# Side-chain changes in a minibinder against a Thorarchaeota CpXC domain protein

The target, a CpXC domain-containing protein from a Thorarchaeota archaeon (possibly one domain of it): MPGTTLIEIKCEKCQKIFEAVIIEHIDLAEDGKMAPQVKSGKLNRAVCPQCKKVTYVDRALVVNFEPESLIVLFDPSATTAQAKETLRKEYDTLIHYNEIFEEVGKETEFRVVSELNELRKLIDNYIGNHWLSESEPLLPK

The starting 63-residue minibinder: QRLRFEFRRRRLGNGRRGFREIITEFFEHYPDGDAYLRFAYRNGRRGALRRLLQSIFAFVLFQ

The site combines a largely hydrophobic helical surface (target Y91, L94, I95, Y97, I100, F101) with neighboring strands (H25, V62, N64, L73, F110). Target glutamates and aspartates lie around it. All structures and binding changes here come from a computer's assessment of predicted interfaces, and none is measured. Each mutant is made from, and compared with, the best design so far, called the working design.

## F to M at position 19

Binder F19, in helix 1, rests against target T93. If it becomes M, binding is likely to be better. M19 keeps T93 and also reaches target L94, perhaps because a flexible hydrophobic chain follows this surface more closely than a rigid ring. The change enters the working design.

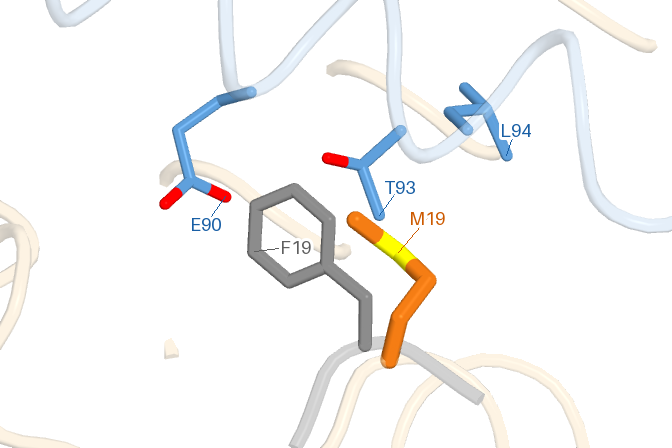
F to M at position 19, with the old side chain gray, the new one orange, and target E90, T93 and L94 blue. Only one of the repeated predictions is pictured each time, with dashes for its possible hydrogen bonds; the text follows the consensus of the predictions, so the two can differ.

## F to S at position 5, R to N at position 10

Both are binder loop residues: F5 now only grazes target I9, and R10 has no steady partner. Following these changes, predicted binding is essentially unaltered. S5 makes a backbone hydrogen bond with target D58, while N10 stays unengaged. Neither old side chain seems to contribute much, and the working design stays.

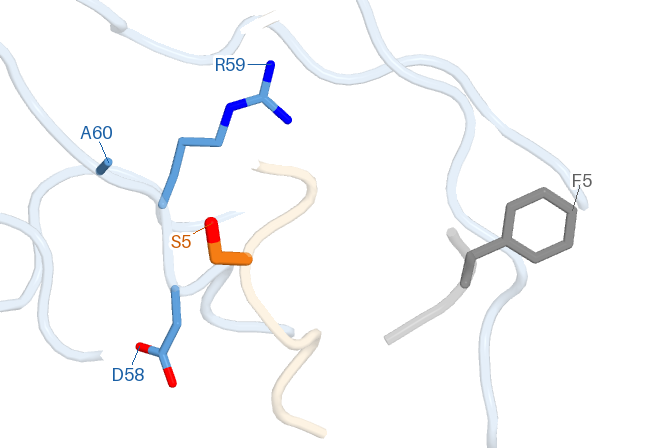
F to S at position 5 near target D58, R59 and A60, with the old binder laid onto the new pose.

## Q to E at position 54, L to A at position 61

In binder helix 3, Q54 lies against target H25, V62 and N64, hydrogen bonding to N64 and the backbones of I26 and V62. L61 touches target L73. The pair weakens predicted binding and is dropped.

The pose shifts. E54 bonds to H25 and N64 but loses the backbone bonds and brings negative charge near target D27, while A61 falls short of L73. Repulsion, lost packing or both could be responsible.

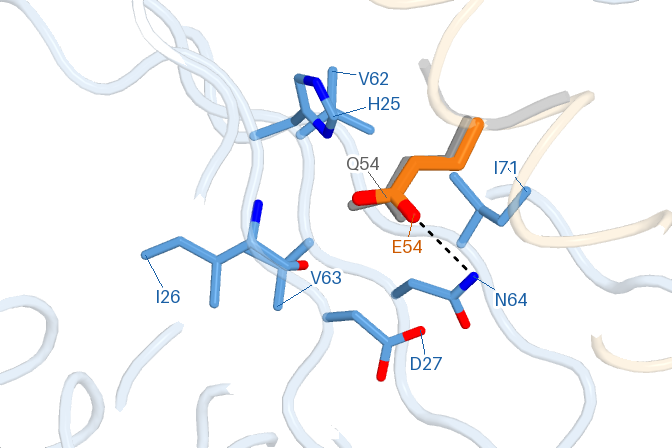
Q to E at position 54, with target H25, I26, D27, V62 and N64.

## E to H at position 6

Binder loop residue E6 has no steady target contact. The modelled grip of the H variant neither tightens nor loosens. H6 finds no partner either, which probably explains the indifference, and E6 stays.

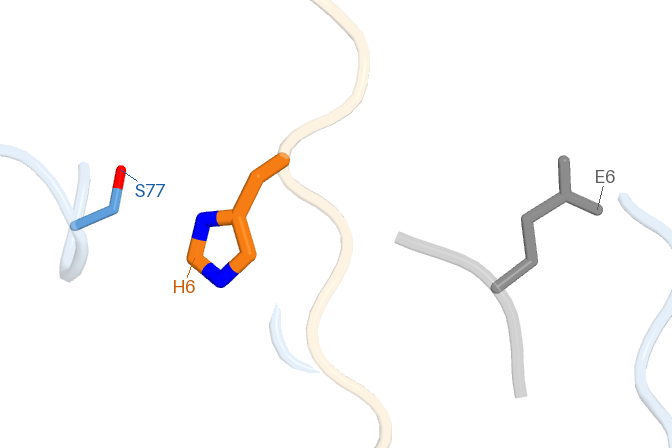
E to H at position 6 with target S77, the old binder laid onto the new pose.

## T to D at position 24

T24, in binder helix 1, makes no consistent contact with the target. Looking at this change, the computed verdict is neutral. D24 hydrogen bonds to target Y97, but an exposed bond may gain little over bonding to water. The change is not kept.

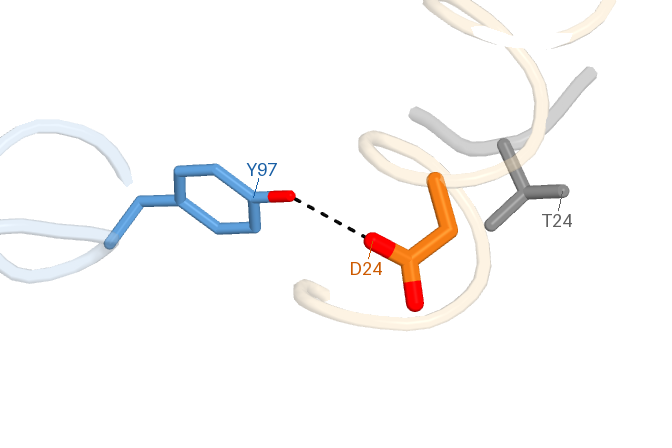
T to D at position 24, beside target Y97.

## L to M at position 3, L to S at position 53

Binder loop residue L3 brushes target E12, T55 and Y56, while L53 in helix 3 nestles among target Y91, L94, I95 and F101. The predicted effect of the pair is to weaken binding greatly.

The mutant cannot be placed on the target with confidence and is discarded. Putting a small polar serine in that hydrophobic pocket is the likelier cause, though the changes are not separated.

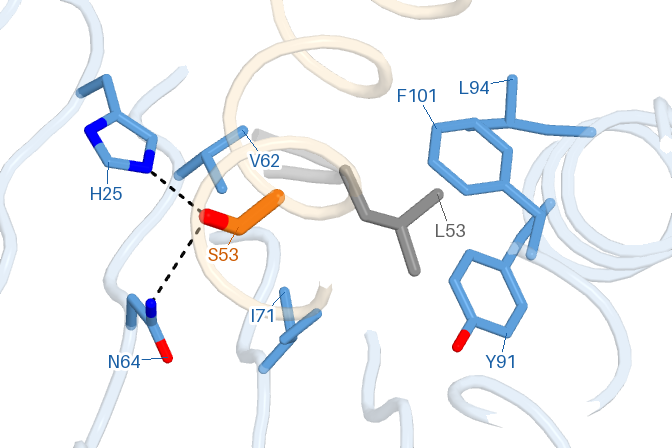
L to S at position 53, with target residues including Y91, L94 and F101.

## R to V at position 2, L to W at position 61

Binder loop residue R2 leans on target Y56, and L61 on target L73. If both changes are made, binding is likely to be far poorer. V2 has no steady contact. W61 touches target L73 and E90, but binder Q54 loses its hydrogen bond to target N64. The bulky ring may disturb how helix 3 sits, though losing R2 could also matter. Neither change is kept.

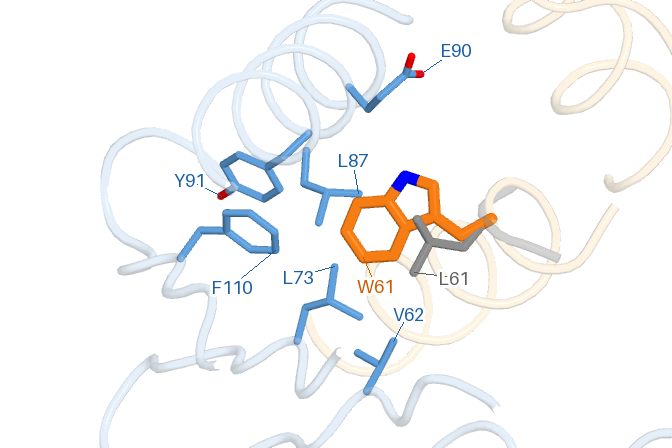
L to W at position 61, with target L73, L87, E90 and Y91.

## R to E at position 4, L to V at position 12

In the binder's loops, R4 skims target D58 and L12 rests on target E90. Following these changes, computed binding is about the same. E4 has no stable partner and V12 hardly reaches E90, suggesting that the old contacts are peripheral. The working design stays.

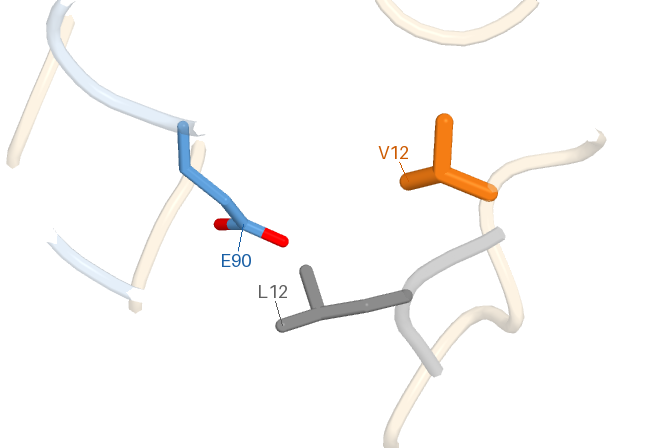
L to V at position 12 near target E90, with the old binder laid onto the new pose.

## Y to R at position 41

Y41, in binder helix 2, lies against target I100 and E103 and hydrogen bonds to E103. The change leaves predicted binding much as it is. R41 still covers I100 and forms a salt bridge with E103. Both side chains offer a nonpolar body and a polar tip, so they plausibly do the same job. Y41 stays.

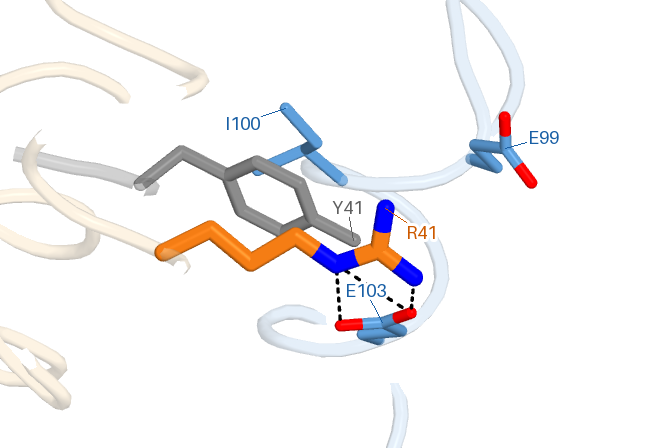
Y to R at position 41, with target E99, I100 and E103.

## R to P at position 8, F to G at position 62

Binder strand residue R8 has no steady partner, whereas F62, at the end of helix 3, covers target E24, R59 and A60. The modelled grip of this variant loosens. P8 is also unengaged, and G62 only grazes E24 and R59. Losing the ring's packing is a plausible cause, but proline may distort the strand too. Both are dropped.

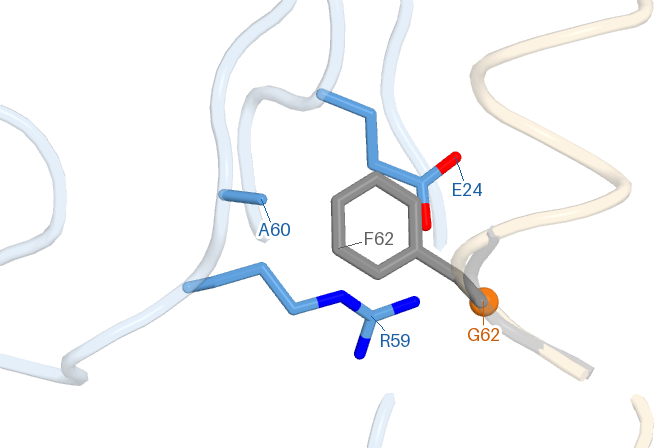
F to G at position 62, with target E24, R59 and A60.

## D to R at position 34, R to D at position 51

D34, in binder helix 2, has no steady target contact. R51, in helix 3, forms salt bridges with target D27 and E30. For this pair, the predicted verdict is favorable, and both changes join the working design.

The contacts do not explain the gain. R34 just brushes target Y97, D51 sits near the like-charged target D27, and binder Q54 loses its bonds to the target backbone as the pose shifts. Neither change can be credited alone.

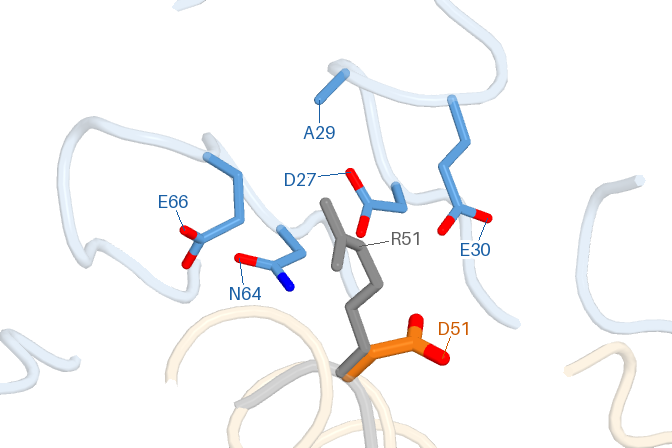
R to D at position 51, with target D27, E30, N64 and E66.

## G to L at position 47, L to E at position 53

In binder helix 3, G47 lightly touches target E66, and L53 fills the pocket of target Y91, L94, I95 and F101. What these changes are predicted to do to binding is weaken it severely. No reliable pose emerges, and the mutant is discarded. Burying a carboxylate among hydrophobic residues is costly, which fits the earlier serine result, although L47 might also crowd the interface.

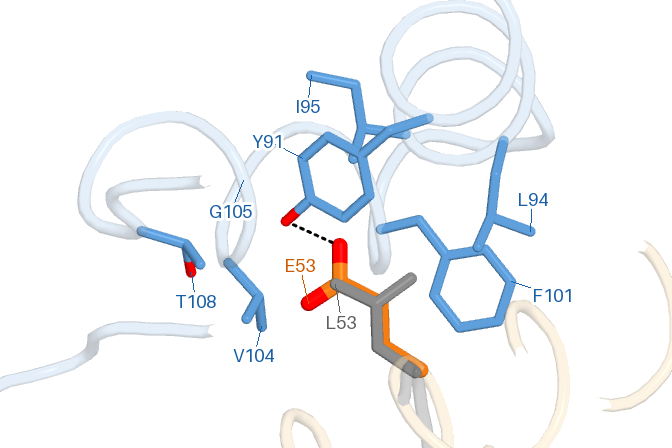
L to E at position 53, with target Y91, L94, I95 and F101.

## R to K at position 34, F to Q at position 57

Binder R34 grazes target Y97, while F57 in helix 3 sits among target V62, L73, E90, Y91, L94 and F110. If both are changed, binding is likely to be much poorer. K34 grazes Y97 as before, but Q57 loses V62, L73 and E90. The likelier culprit is the smaller, polar glutamine underfilling a mostly hydrophobic pocket. The working design stays.

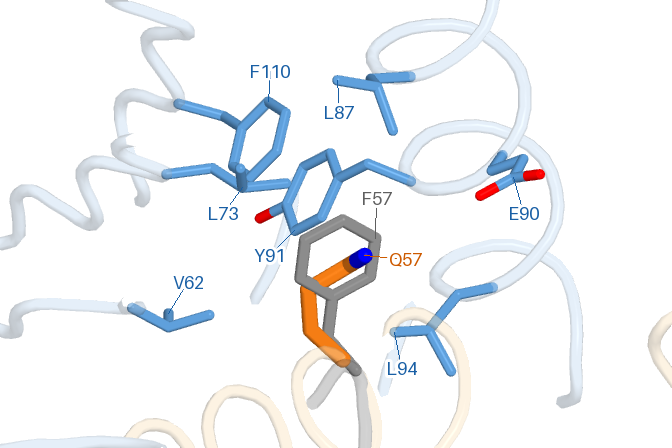
F to Q at position 57, with target V62, L73, Y91, L94 and F110.

## Q to A at position 54, S to Q at position 55

Binder Q54 now lies against target H25, N64 and I71, and its helix 3 neighbor S55 scarcely reaches H25. Following these changes, predicted binding is enhanced, and both are carried forward.

A54 and Q55 each contact H25, and in the shifted pose the backbone of binder R50 hydrogen bonds to target N64. A small residue at 54 may let the helix reseat while Q55 adds contact, but their contributions cannot be separated.

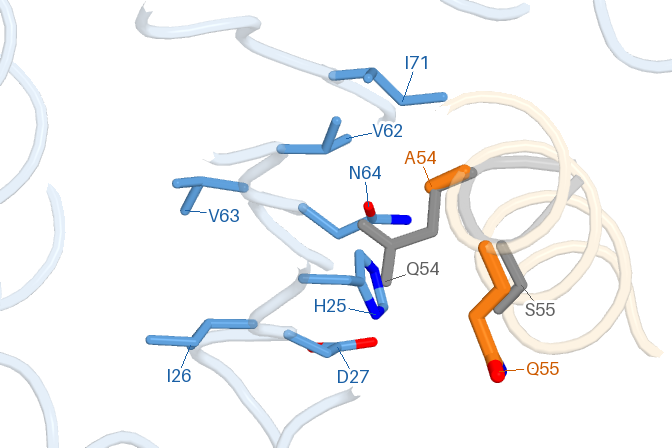
Q to A at position 54 and S to Q at position 55, with target H25, V62, N64 and I71.

## I to R at position 23

I23, in binder helix 1, sits against target L94 and Y97. This change weakens computed binding and is dropped. R23 leaves L94 and only skims Y97, and binder M19 loses L94 too. A long, charged side chain seems a poor substitute for compact hydrophobic packing here.

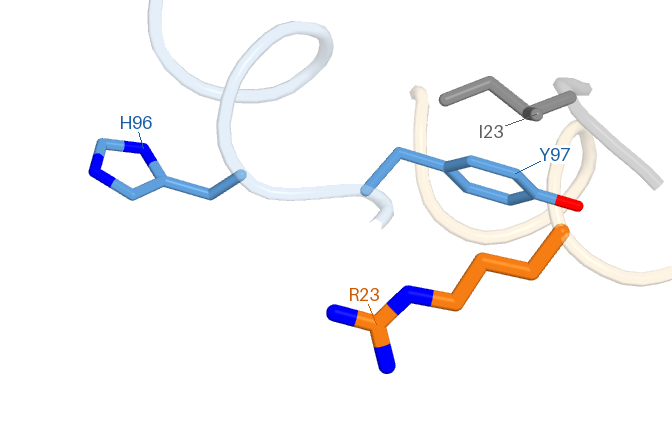
I to R at position 23 near target H96 and Y97, with the old binder laid onto the new pose.

## I to T at position 23, L to A at position 37

Binder I23 contacts target L94 and Y97, and L37 in helix 2 covers target I100 and F101. This variant's grip is predicted to loosen. T23 keeps both partners, though with less nonpolar surface, while A37 only brushes I100. Thinner hydrophobic coverage at either position could explain the loss, and neither change is kept.

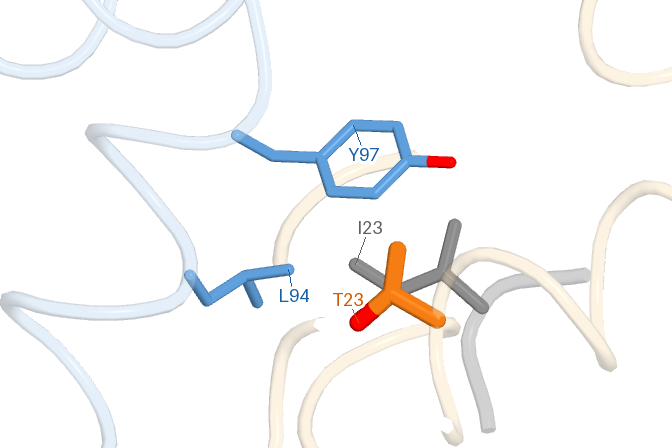
I to T at position 23, with target L94 and Y97.

## A to E at position 54, A to K at position 58

In binder helix 3, A54 touches target H25 and A58 touches target E24. Here the computed verdict is strongly unfavorable, so both alanines stay.

E54 hydrogen bonds to target H25 and N64, and K58 forms a salt bridge with E24. However, the pose shifts and binder R50 loses its hydrogen bonds to target N64 and S69. The longer side chains may push the helix out of its preferred seat.

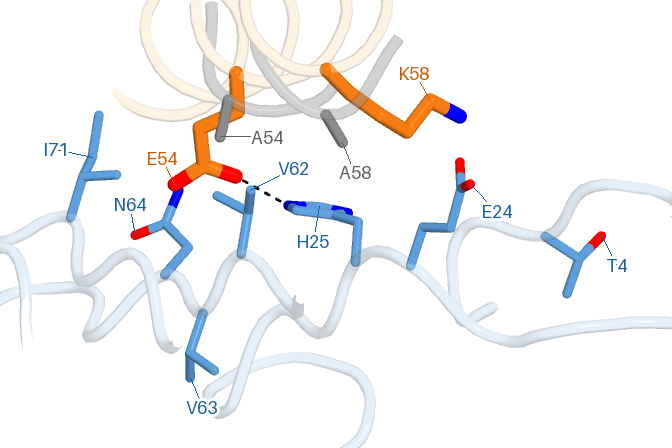
A to E at position 54 and A to K at position 58, with target E24, H25, V62 and N64.

## L to S at position 53, A to Q at position 54

Binder L53 contacts target Y91, L94, I95 and F101, while A54 rests on target H25. The modelled effect is to weaken binding sharply, and the pair is dropped. S53 retains only F101. Q54 reaches target V62 and I71, and binder R50 loses its backbone bond to target N64. Since earlier working designs accommodate Q54, the emptied pocket at 53 is probably the larger problem.

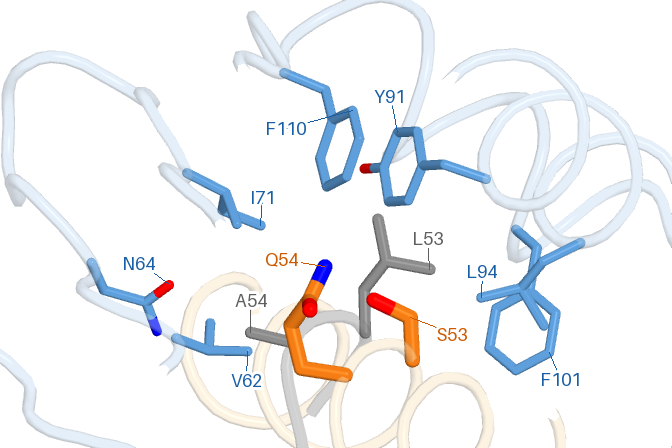
L to S at position 53 and A to Q at position 54, with target V62, I71, Y91, L94 and F101.

## R to E at position 9, I to F at position 23

Binder strand residue R9 grazes target L6, and I23 lies on target L94 and Y97. If these changes are made, binding is likely to be far poorer. Yet E9 gains a backbone bond with L6, contact with target I7 and a salt bridge with target R59, while F23 adds target F101. The contacts do not account for the loss, although the ring could be too bulky. Neither is kept.

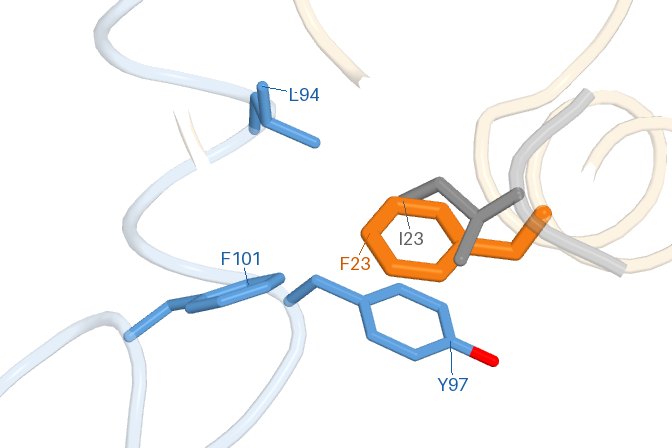
I to F at position 23, with target L94, Y97 and F101.

## The final design

The best design overall carries F to M at position 19, D to R at 34, R to D at 51, Q to A at 54 and S to Q at 55. It is predicted to bind far better than the start, with a confidently modelled interface.

Its sequence: QRLRFEFRRRRLGNGRRGMREIITEFFEHYPDGRAYLRFAYRNGRRGALRDLLAQIFAFVLFQ

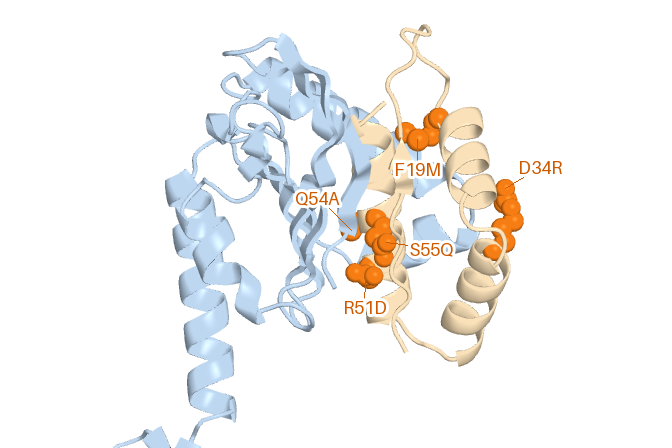
The final complex, with the target pale blue, the binder pale orange and side chains that differ from the start as orange spheres.

## What this target wants from a binder

The predictions favor a hydrophobic core built on binder helix 3: L53 against target Y91, L94, I95 and F101, and F57 against target L73, Y91, L94 and F110. Every mutant with a polar residue at either position fares far worse, though each carries a second change.

Around that core, they favor medium-sized hydrophobic side chains at binder positions 19 (M), 23 (I), 37 (L) and 61 (L), plus the ring of F62. Facing target H25 and E24, the preferred combination is small A54 and A58 beside Q55. At the acidic rim, binder Y41 or R41 suits target E103. Binder R46 and R50 form salt bridges with target glutamates, but are never varied.

The predictions argue against arginine at binder position 23 and suggest caution with shrinking the hydrophobic contacts, adding bulk at 23 or 61, or placing glutamate at 54. They also give no reason to chase polar contacts for their own sake: several mutants add them without benefit, and one improves while giving up salt bridges.